# A nanobody for a mixed hydrophobic and charged surface on FrhD

This site on FrhD, a bacterial protein associated with coenzyme F420-reducing hydrogenase, posed a problem of mixed chemistry. Its helices presented phenylalanine and leucine side chains among acidic and basic ones, and covering such a surface risks stripping water from charged groups without giving them new partners.

Target sequence: MANGFSGYESKTVVVLGIGNVLFGDDGFGPEVIEFLQEKYTVPENVVLINAGCSARSILFDILLSEKKPEKIIIIDAFDIGLKPGKIFEINIDEIPENKIDDFSMHQIPTSNLLKELRDASKIEIKIISCQPENIPETVSMGLSGKISNAIPAVCRLVMKEIKKQPVK

Starting nanobody (VHH) sequence: QVQLQESGGGLVQAGGSLRLSCAVSGIPAGDYSMYWYRQAPGKQRELVAIILSNDDAGYADSAKGRFTISRDNTKNTVYLQMDNLKPEDTAVYYCNARRGRTGYWGQGTQVTVSS

The two are predicted to dock like this:
């Protein structure tokens, strides 16, 4: 029986870059992953995944797997009305519940799936986000300058988080 | 008093289908994540399918493409449609309702798939 997450079974930390690179600043998560892969060496217990638009499938594979990571770090662009380029953490208890999971609306994965991972599987969930400036209605690739400039700082936060011991 | 009652199990030939039901009383099933587990003799209980309170659903690799989890809010019941059954699907199937760390279990229903 093959599991779509089998390549990460020895990994205790999973880092997911979420978003659609075809739509401006919504490509932030994937771009952070690419920057981490290019500029950093991560410990052997860590996997960096450019999840793109496949985050739901990956997260369900983790939820259904026998062996689970201790921590999932999610990187996404999320519009909460802050100054463009502002870096912030999201508390999953504050994410509105949805009856339909819809990542195409530039939302992070629904709180239901993330809460299930945290509560049923005892996985620490960290969500590091950046306030977008421009998510166009039509295909337009490329991050705005303010969001691109946030990438190094987000990578430093991710590396710090990777090195933390799991909370109890 | 919360009760989960599984039904719909039985003996079926390989390639056949069964529909399991989990009738829920005492709680609104729609507010809970609903899990189907199975346990074959001498094996650990394994998770087969999940439906979250927003109706998003996930499946173990052994079930993908063959099993479908669903919910009927008017009957407060969760279903597992099992198609193209194989002898390795033989197990006791359990329904489990979870919200956070709170969970309720049914007593299970036997599914036996003959070759």
């Amino acid at each position: 029986m093959a599991n779509g997450f089998s390549g990460y079974e020895s990994k205790t930390v999973v880092v997911l870059g979420i978003g659609n690179v075809l739509f401006g600043d919504d490509g932030f998560g994937p771009e952070v992953i690419e920057f981490l892969q290019e500029k950093y060496t991560v410990p052997e217990n860590v996997v960096l995944i450019n999840a793109g638009c496949s985050a739901r499938s990956i997260l369900f594979d983790i939820l259904l797997s026998e062996k689970k990571p201790e921590k999932i770090i999610i990187i996404d662009a999320f519009d909460i009305g802050l100054k463009p380029g502002k870096i912030f953490e999201i508390n999953i208890d504050e994410i509105p519940e949805n009856k339909i999971d819809d990542f195409s609306m530039h939302q992070i994965p629904t709180s239901n799936l993330l809460k299930e991972l945290r509560d049923a599987s005892k996985i620490e969930i960290k969500i590091i986000s950046c306030q977008p400036e421009n998510i166009p209605e039509t295909v337009s690739m490329g991050l705005s300058g303010k969001i691109s400039n946030a990438i190094p700082a987000v990578c430093r936060l991710v590396m710090k988080e990777i090195k933390k011991q799991p909370v109890k | 008093q919360v009760q989960l009652q599984e039904s719909g199990g039985g003996l079926v030939q390989a390639g056949g289908s069964l529909r399991l039901s989990c009738a829920v009383s005492g709680i609104p099933a729609g507010d809970y994540s609903m899990y189907w587990y199975r346990q074959a003799p001498g094996k650990q209980r394994e998770l087969v399918a999940i439906i979250l309170s927003n109706d998003d659903a996930g499946y173990a690799d052994s079930a993908k493409g063959r099993f479908t989890i669903s919910r009927d809010n008017t009957k407060n019941t969760v279903y597992l449609q099992m198609d193209n059954l194989k002898p390795e699907d033989t197990a006791v199937y359990y329904c489990n309702a979870r919200r956070g760390r709170t969970g309720y279990w049914g007593q299970g229903t036997q599914v036996t798939v003959s070759s």

All structures and outcomes here were computed, and remain plausible but untested predictions. Numbering is sequential along each chain and follows no antibody scheme. Every mutation was in the binder, and each variant was made from and compared with the running best.

## CDR2 and the helical face

With Ile50Leu, the binder's predicted affinity for the target fell. Binder Ile50, in CDR2, had rested against target Leu63 and Leu64, whereas the variant could not be placed reliably. Leucine is similarly hydrophobic but branches differently, so shape probably mattered.

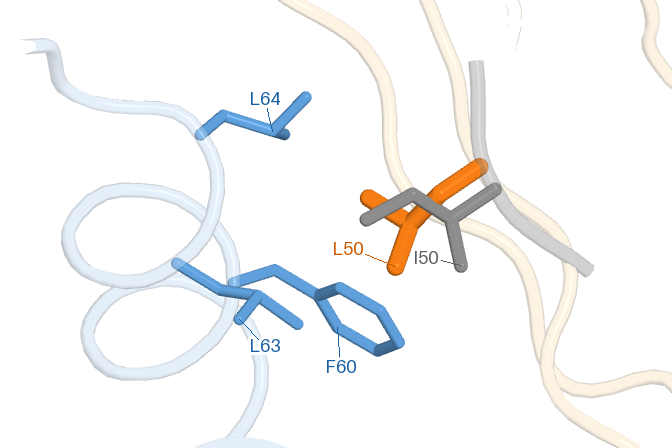
Ile50Leu is shown with the old side chain in gray, the new one in orange and target Phe60, Leu63 and Leu64 in blue. These views use one predicted model apiece and draw its polar contacts as dashes; a bond that most other predictions lack is treated as absent in the text.

Calculations indicated that Leu52Arg+Asp55Glu disfavored complex formation. In CDR2, Leu52 had nestled among target Phe60, Asn112, Leu113 and Glu116, while binder Asp55 had no lasting contact. The new binding geometry was uncertain. Burying arginine in a partly hydrophobic niche was a plausible cost, though neither mutation was tested alone.

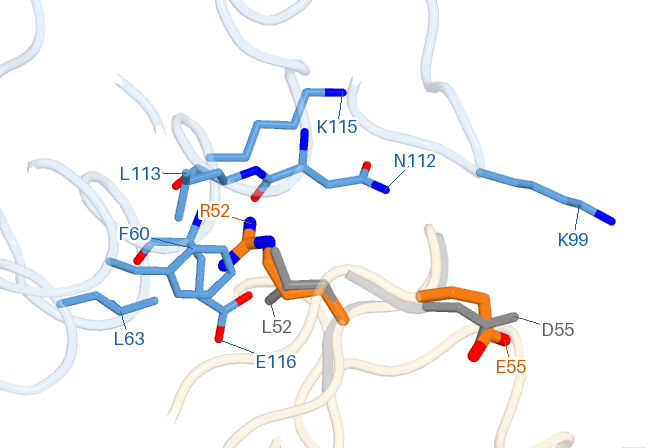
Leu52Arg+Asp55Glu is overlaid on the earlier pose, near target Phe60, Asn112, Leu113 and Glu116.

Following Asp56Gln, the binder was predicted to bind more weakly. Its CDR2 Asp56 had formed a salt bridge with target Arg56 and lain against target Phe60. Neutral glutamine could not preserve that charge pairing, which may explain why no dependable complex emerged.

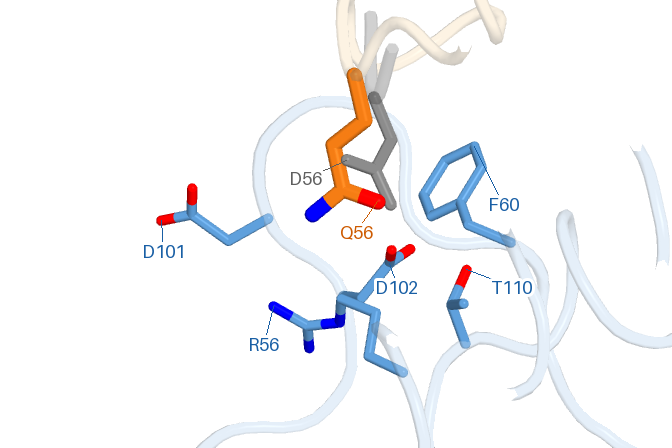
Asp56Gln is shown near target Arg56, Phe60 and Thr110.

With Tyr35Gly+Ile50Thr, computed affinity dropped. Binder Tyr35, in CDR1, had both leaned on and hydrogen-bonded to target Glu116. Glycine removed that side chain, while threonine replaced the isoleucine facing target Leu63 and Leu64 with something smaller and more polar. Either change could have left the pose unresolved.

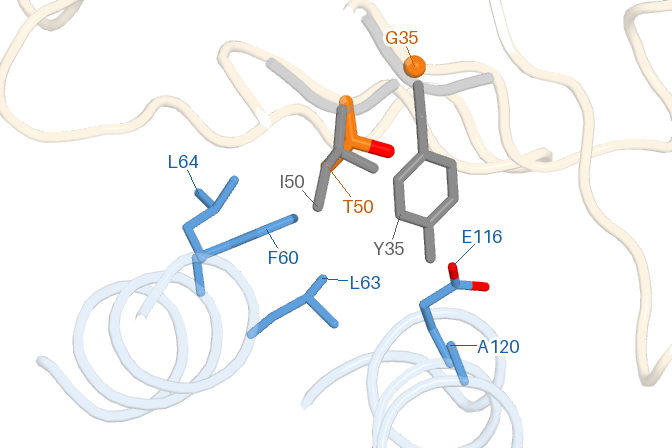
Tyr35Gly+Ile50Thr is shown with target Leu63, Leu64 and Glu116.

## The CDR3 edge

Calculations indicated that Arg101Thr favored complex formation. Binder Arg101, in CDR3, had held its positive charge close to target Lys122, whereas threonine only grazed that lysine. The benefit probably came from relieving repulsion, and Arg101Thr was carried forward.

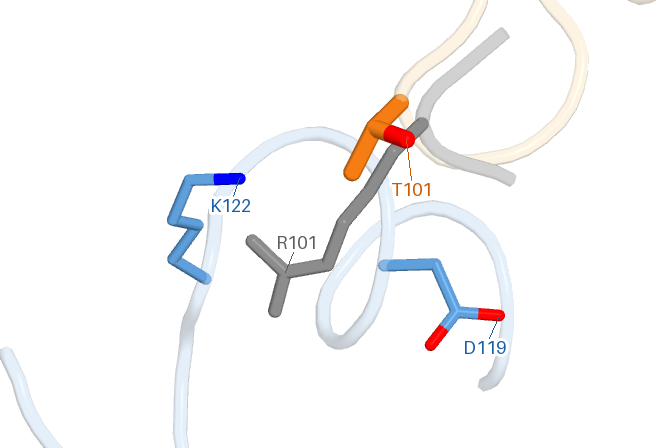
Arg101Thr is shown beside target Asp119 and Lys122.

## The CDR2 turn and its flanks

Following Ser53His+Ala57Glu, modelled binding was much weaker. Binder Ser53 had hydrogen-bonded to target Asn112, and binder Ala57 had brushed target Phe60. Both replacements were larger, so crowding was possible, but the variant's placement was too uncertain to show it.

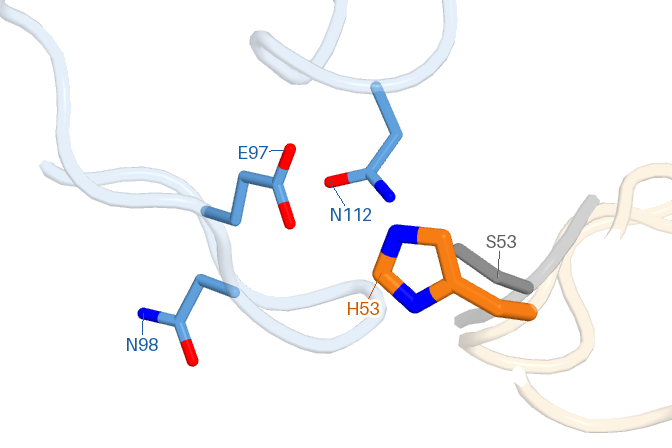
Ser53His is overlaid on the earlier pose, near target Glu97, Asn98 and Asn112.

With Leu52Ser+Asn54Arg, predicted affinity fell sharply. Serine offered little to replace the leucine's packing against target Phe60 and Leu113, and a long cation replaced the compact amide beside target Asn112. No clear binding mode remained, and the effects could not be separated.

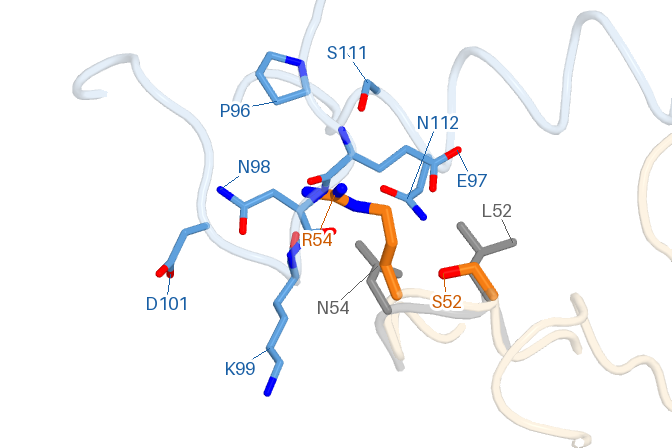
Leu52Ser+Asn54Arg is overlaid on the earlier pose, near target Asn98, Lys99 and Asn112.

Calculations indicated that Asp56Trp+Tyr59Leu strongly disfavored complex formation. A bulky, neutral ring replaced the charged partner of target Arg56, and the model found no trustworthy arrangement. Binder Tyr59 had only skimmed target Leu64, although its replacement may also have contributed.

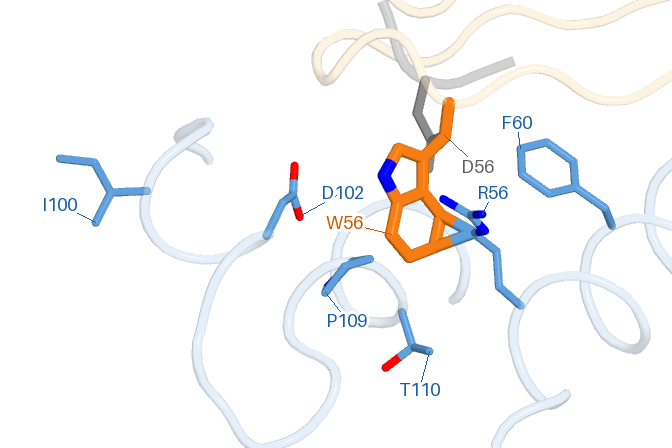
Asp56Trp is shown near target Arg56, Phe60 and Pro109.

Following Asp56Gly, the binder was expected to bind far more weakly. Glycine had no side chain to pair with target Arg56 or cover target Phe60, and the pose became uncertain. Excess bulk therefore seemed insufficient to explain this position's sensitivity.

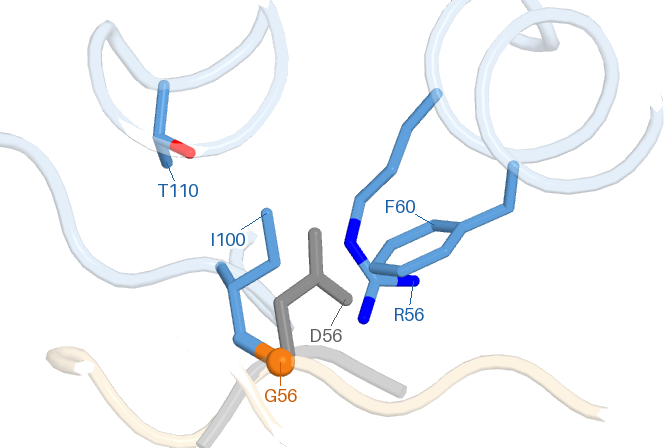
Asp56Gly is shown with target Arg56, Phe60, Ile100 and Thr110.

With Asp56Leu, computed affinity fell steeply. Leucine might in principle have suited target Phe60, yet it yielded no reliable complex. Every replacement tried at binder position 56 removed the negative charge, which pointed to the salt bridge with target Arg56 as the shared loss.

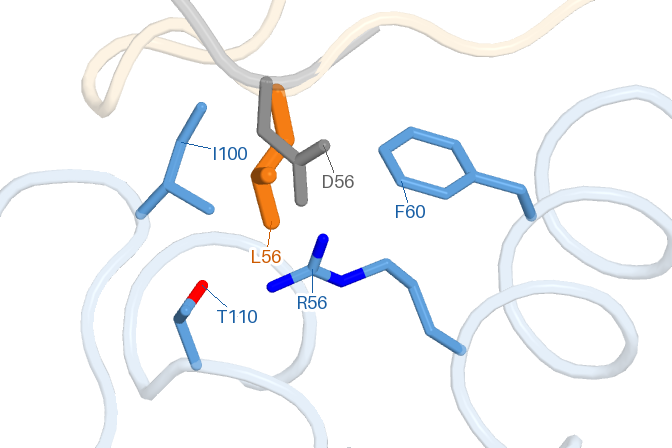
Asp56Leu is overlaid on the earlier pose, near target Arg56 and Phe60.

Calculations indicated that Asn54Ser strongly disfavored association. Binder Asn54 had sat against target Asn112, and the serine variant had no well-defined placement. Polarity alone was apparently insufficient, perhaps because serine lacked the reach or the turn geometry of asparagine.

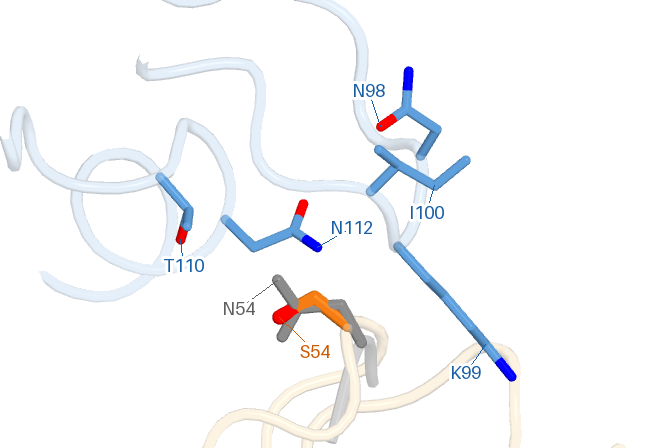
Asn54Ser is shown near target Asn98, Lys99 and Asn112.

## CDR1 and the neighboring loops

Following Met34Ile, the binder was predicted to bind more strongly. Neither side chain at this CDR1 position made persistent contact with the target, so contacts did not explain the gain. The position usually faces a nanobody's core, where isoleucine might have steadied the neighboring Ser33 and Tyr35, both partners of target Glu116. Met34Ile joined Arg101Thr in the running best.

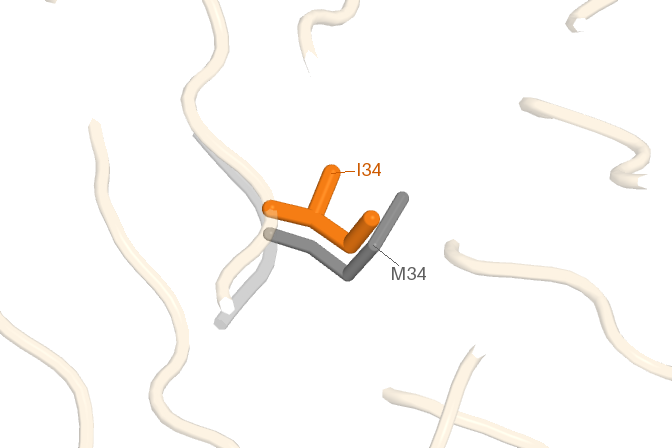
Met34Ile is shown with no target residue close enough to be drawn.

With Tyr35Met+Gly58Pro, modelled affinity fell greatly. Methionine lacked the hydroxyl that tyrosine could offer target Glu116. Binder Gly58 had lightly touched target Phe60 and Leu64, and proline there could have distorted the CDR2 backbone. Without a dependable pose, either explanation remained open.

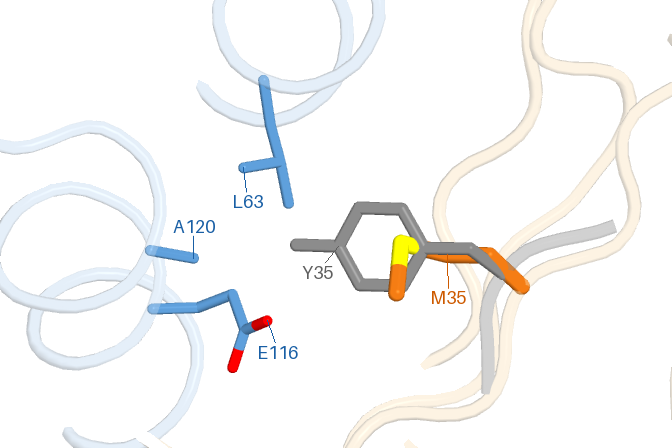
Tyr35Met is overlaid on the earlier pose, near target Leu63, Glu116 and Ala120.

Calculations indicated that Asn54Ile+Tyr59Val heavily disfavored complex formation. The pair replaced the polar neighbor of target Asn112 with a hydrocarbon and shortened the side chain that had grazed target Leu64. New contacts could not be established. The result was consistent with a selective position 54, without isolating it.

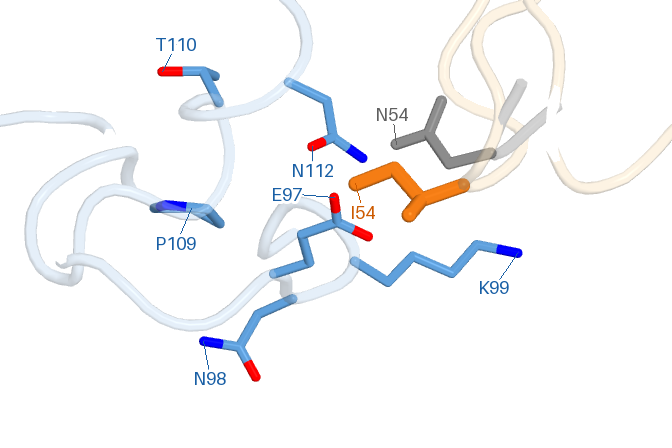
Asn54Ile is shown near target Lys99, Thr110 and Asn112.

Following Ile50Leu+Arg98Asn, predicted binding was far weaker. The side chain facing target Leu63 and Leu64 was reshaped again, and the complex was again poorly defined. Binder Arg98, in CDR3, had made only glancing contact with target Ala120. Ile50Leu had been unfavorable alone, but in a different background, so the share due to Arg98Asn was unclear.

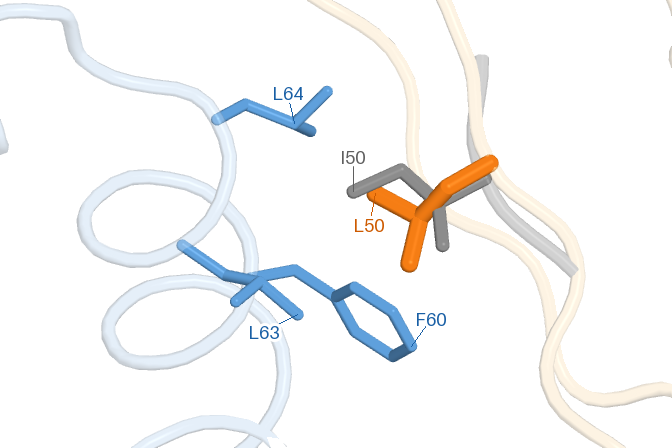
Ile50Leu is shown beside target Phe60, Leu63 and Leu64.

## The loops along the target helix from Asn112 to Ala120

With Ala29Ser+Asn54Asp, predicted affinity rose. Binder position 29, in CDR1, had no stable target contact before or after. Binder Asp54 kept the packing against target Asn112 and added a hydrogen bond to it, while binder Ser53 lost its own. Unlike serine, isoleucine or arginine, aspartate closely preserves asparagine's shape, which may explain its fit.

Elsewhere, binder Arg98 settled against target Ala120 and binder Thr101 against target Asp119, and binder Asp61 no longer lay close to the like charge of target Asp61. The gain could thus have reflected a wider adjustment, and neither mutation could be credited alone. Both were carried forward.

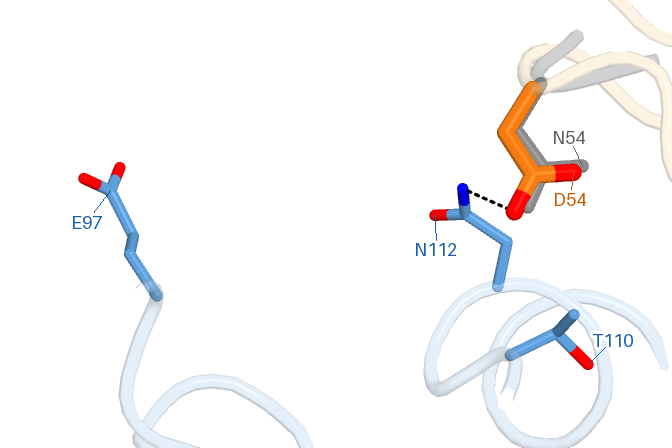
Asn54Asp is shown with target Glu97, Thr110 and Asn112.

Calculations indicated that Arg98Lys+Gly100Ile strongly disfavored complex formation. Where binder Arg98 had rested on target Ala120, lysine only brushed that residue and target Glu116. Binder Gly100 had skimmed target Asp119 and Ala120, but isoleucine made no lasting contact. Binder Thr101 also lost its packing against target Asp119, and the Asp61 residues of the two chains drew close again. Since charge was conserved, altered side-chain shape or CDR3 conformation seemed the likelier cause.

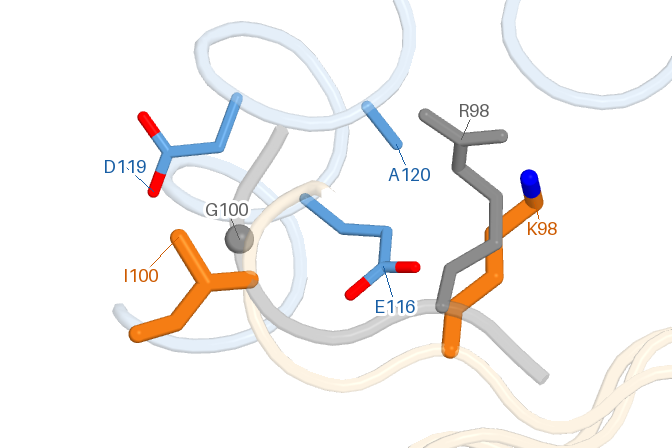
Arg98Lys+Gly100Ile is shown near target Glu116, Asp119 and Ala120.

## The whole interface

The best design overall was Ala29Ser+Met34Ile+Asn54Asp+Arg101Thr. It was predicted to bind far better than the starting nanobody, and its interface was modelled with confidence.

Final sequence: QVQLQESGGGLVQAGGSLRLSCAVSGIPSGDYSIYWYRQAPGKQRELVAIILSDDDAGYADSAKGRFTISRDNTKNTVYLQMDNLKPEDTAVYYCNARRGTTGYWGQGTQVTVSS

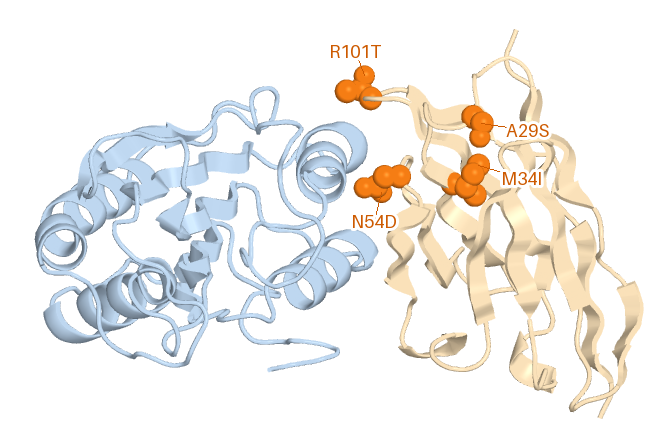
The final complex is shown with the target in pale blue, the binder in pale orange and the side chains that differ from the start as orange spheres.

The predictions favored a hydrophobic center, with the binder's framework Leu47 on target Leu64, its beta-branched Ile50 on target Leu63 and Leu64, and its Leu52 against target Phe60 and Leu113. Around that center they favored matched polar partners. Target Arg56 took a carboxylate from binder Asp56 and a backbone hydrogen bond from binder Ala57. Target Glu116 was met by binder Ser33 and Tyr35, and target Asn112 by a compact aspartate or asparagine at binder position 54.

At the binder's edge, the models preferred a small neutral residue at position 101 to a cation near target Lys122, with Arg98 and Gly100 left in place, and away from the contacts they preferred isoleucine at position 34. They argued against neutralizing Asp56, reshaping Ile50 or shortening residue 54 and, on the weaker evidence of paired mutations, against polar replacements for Leu52 or the loss of Tyr35.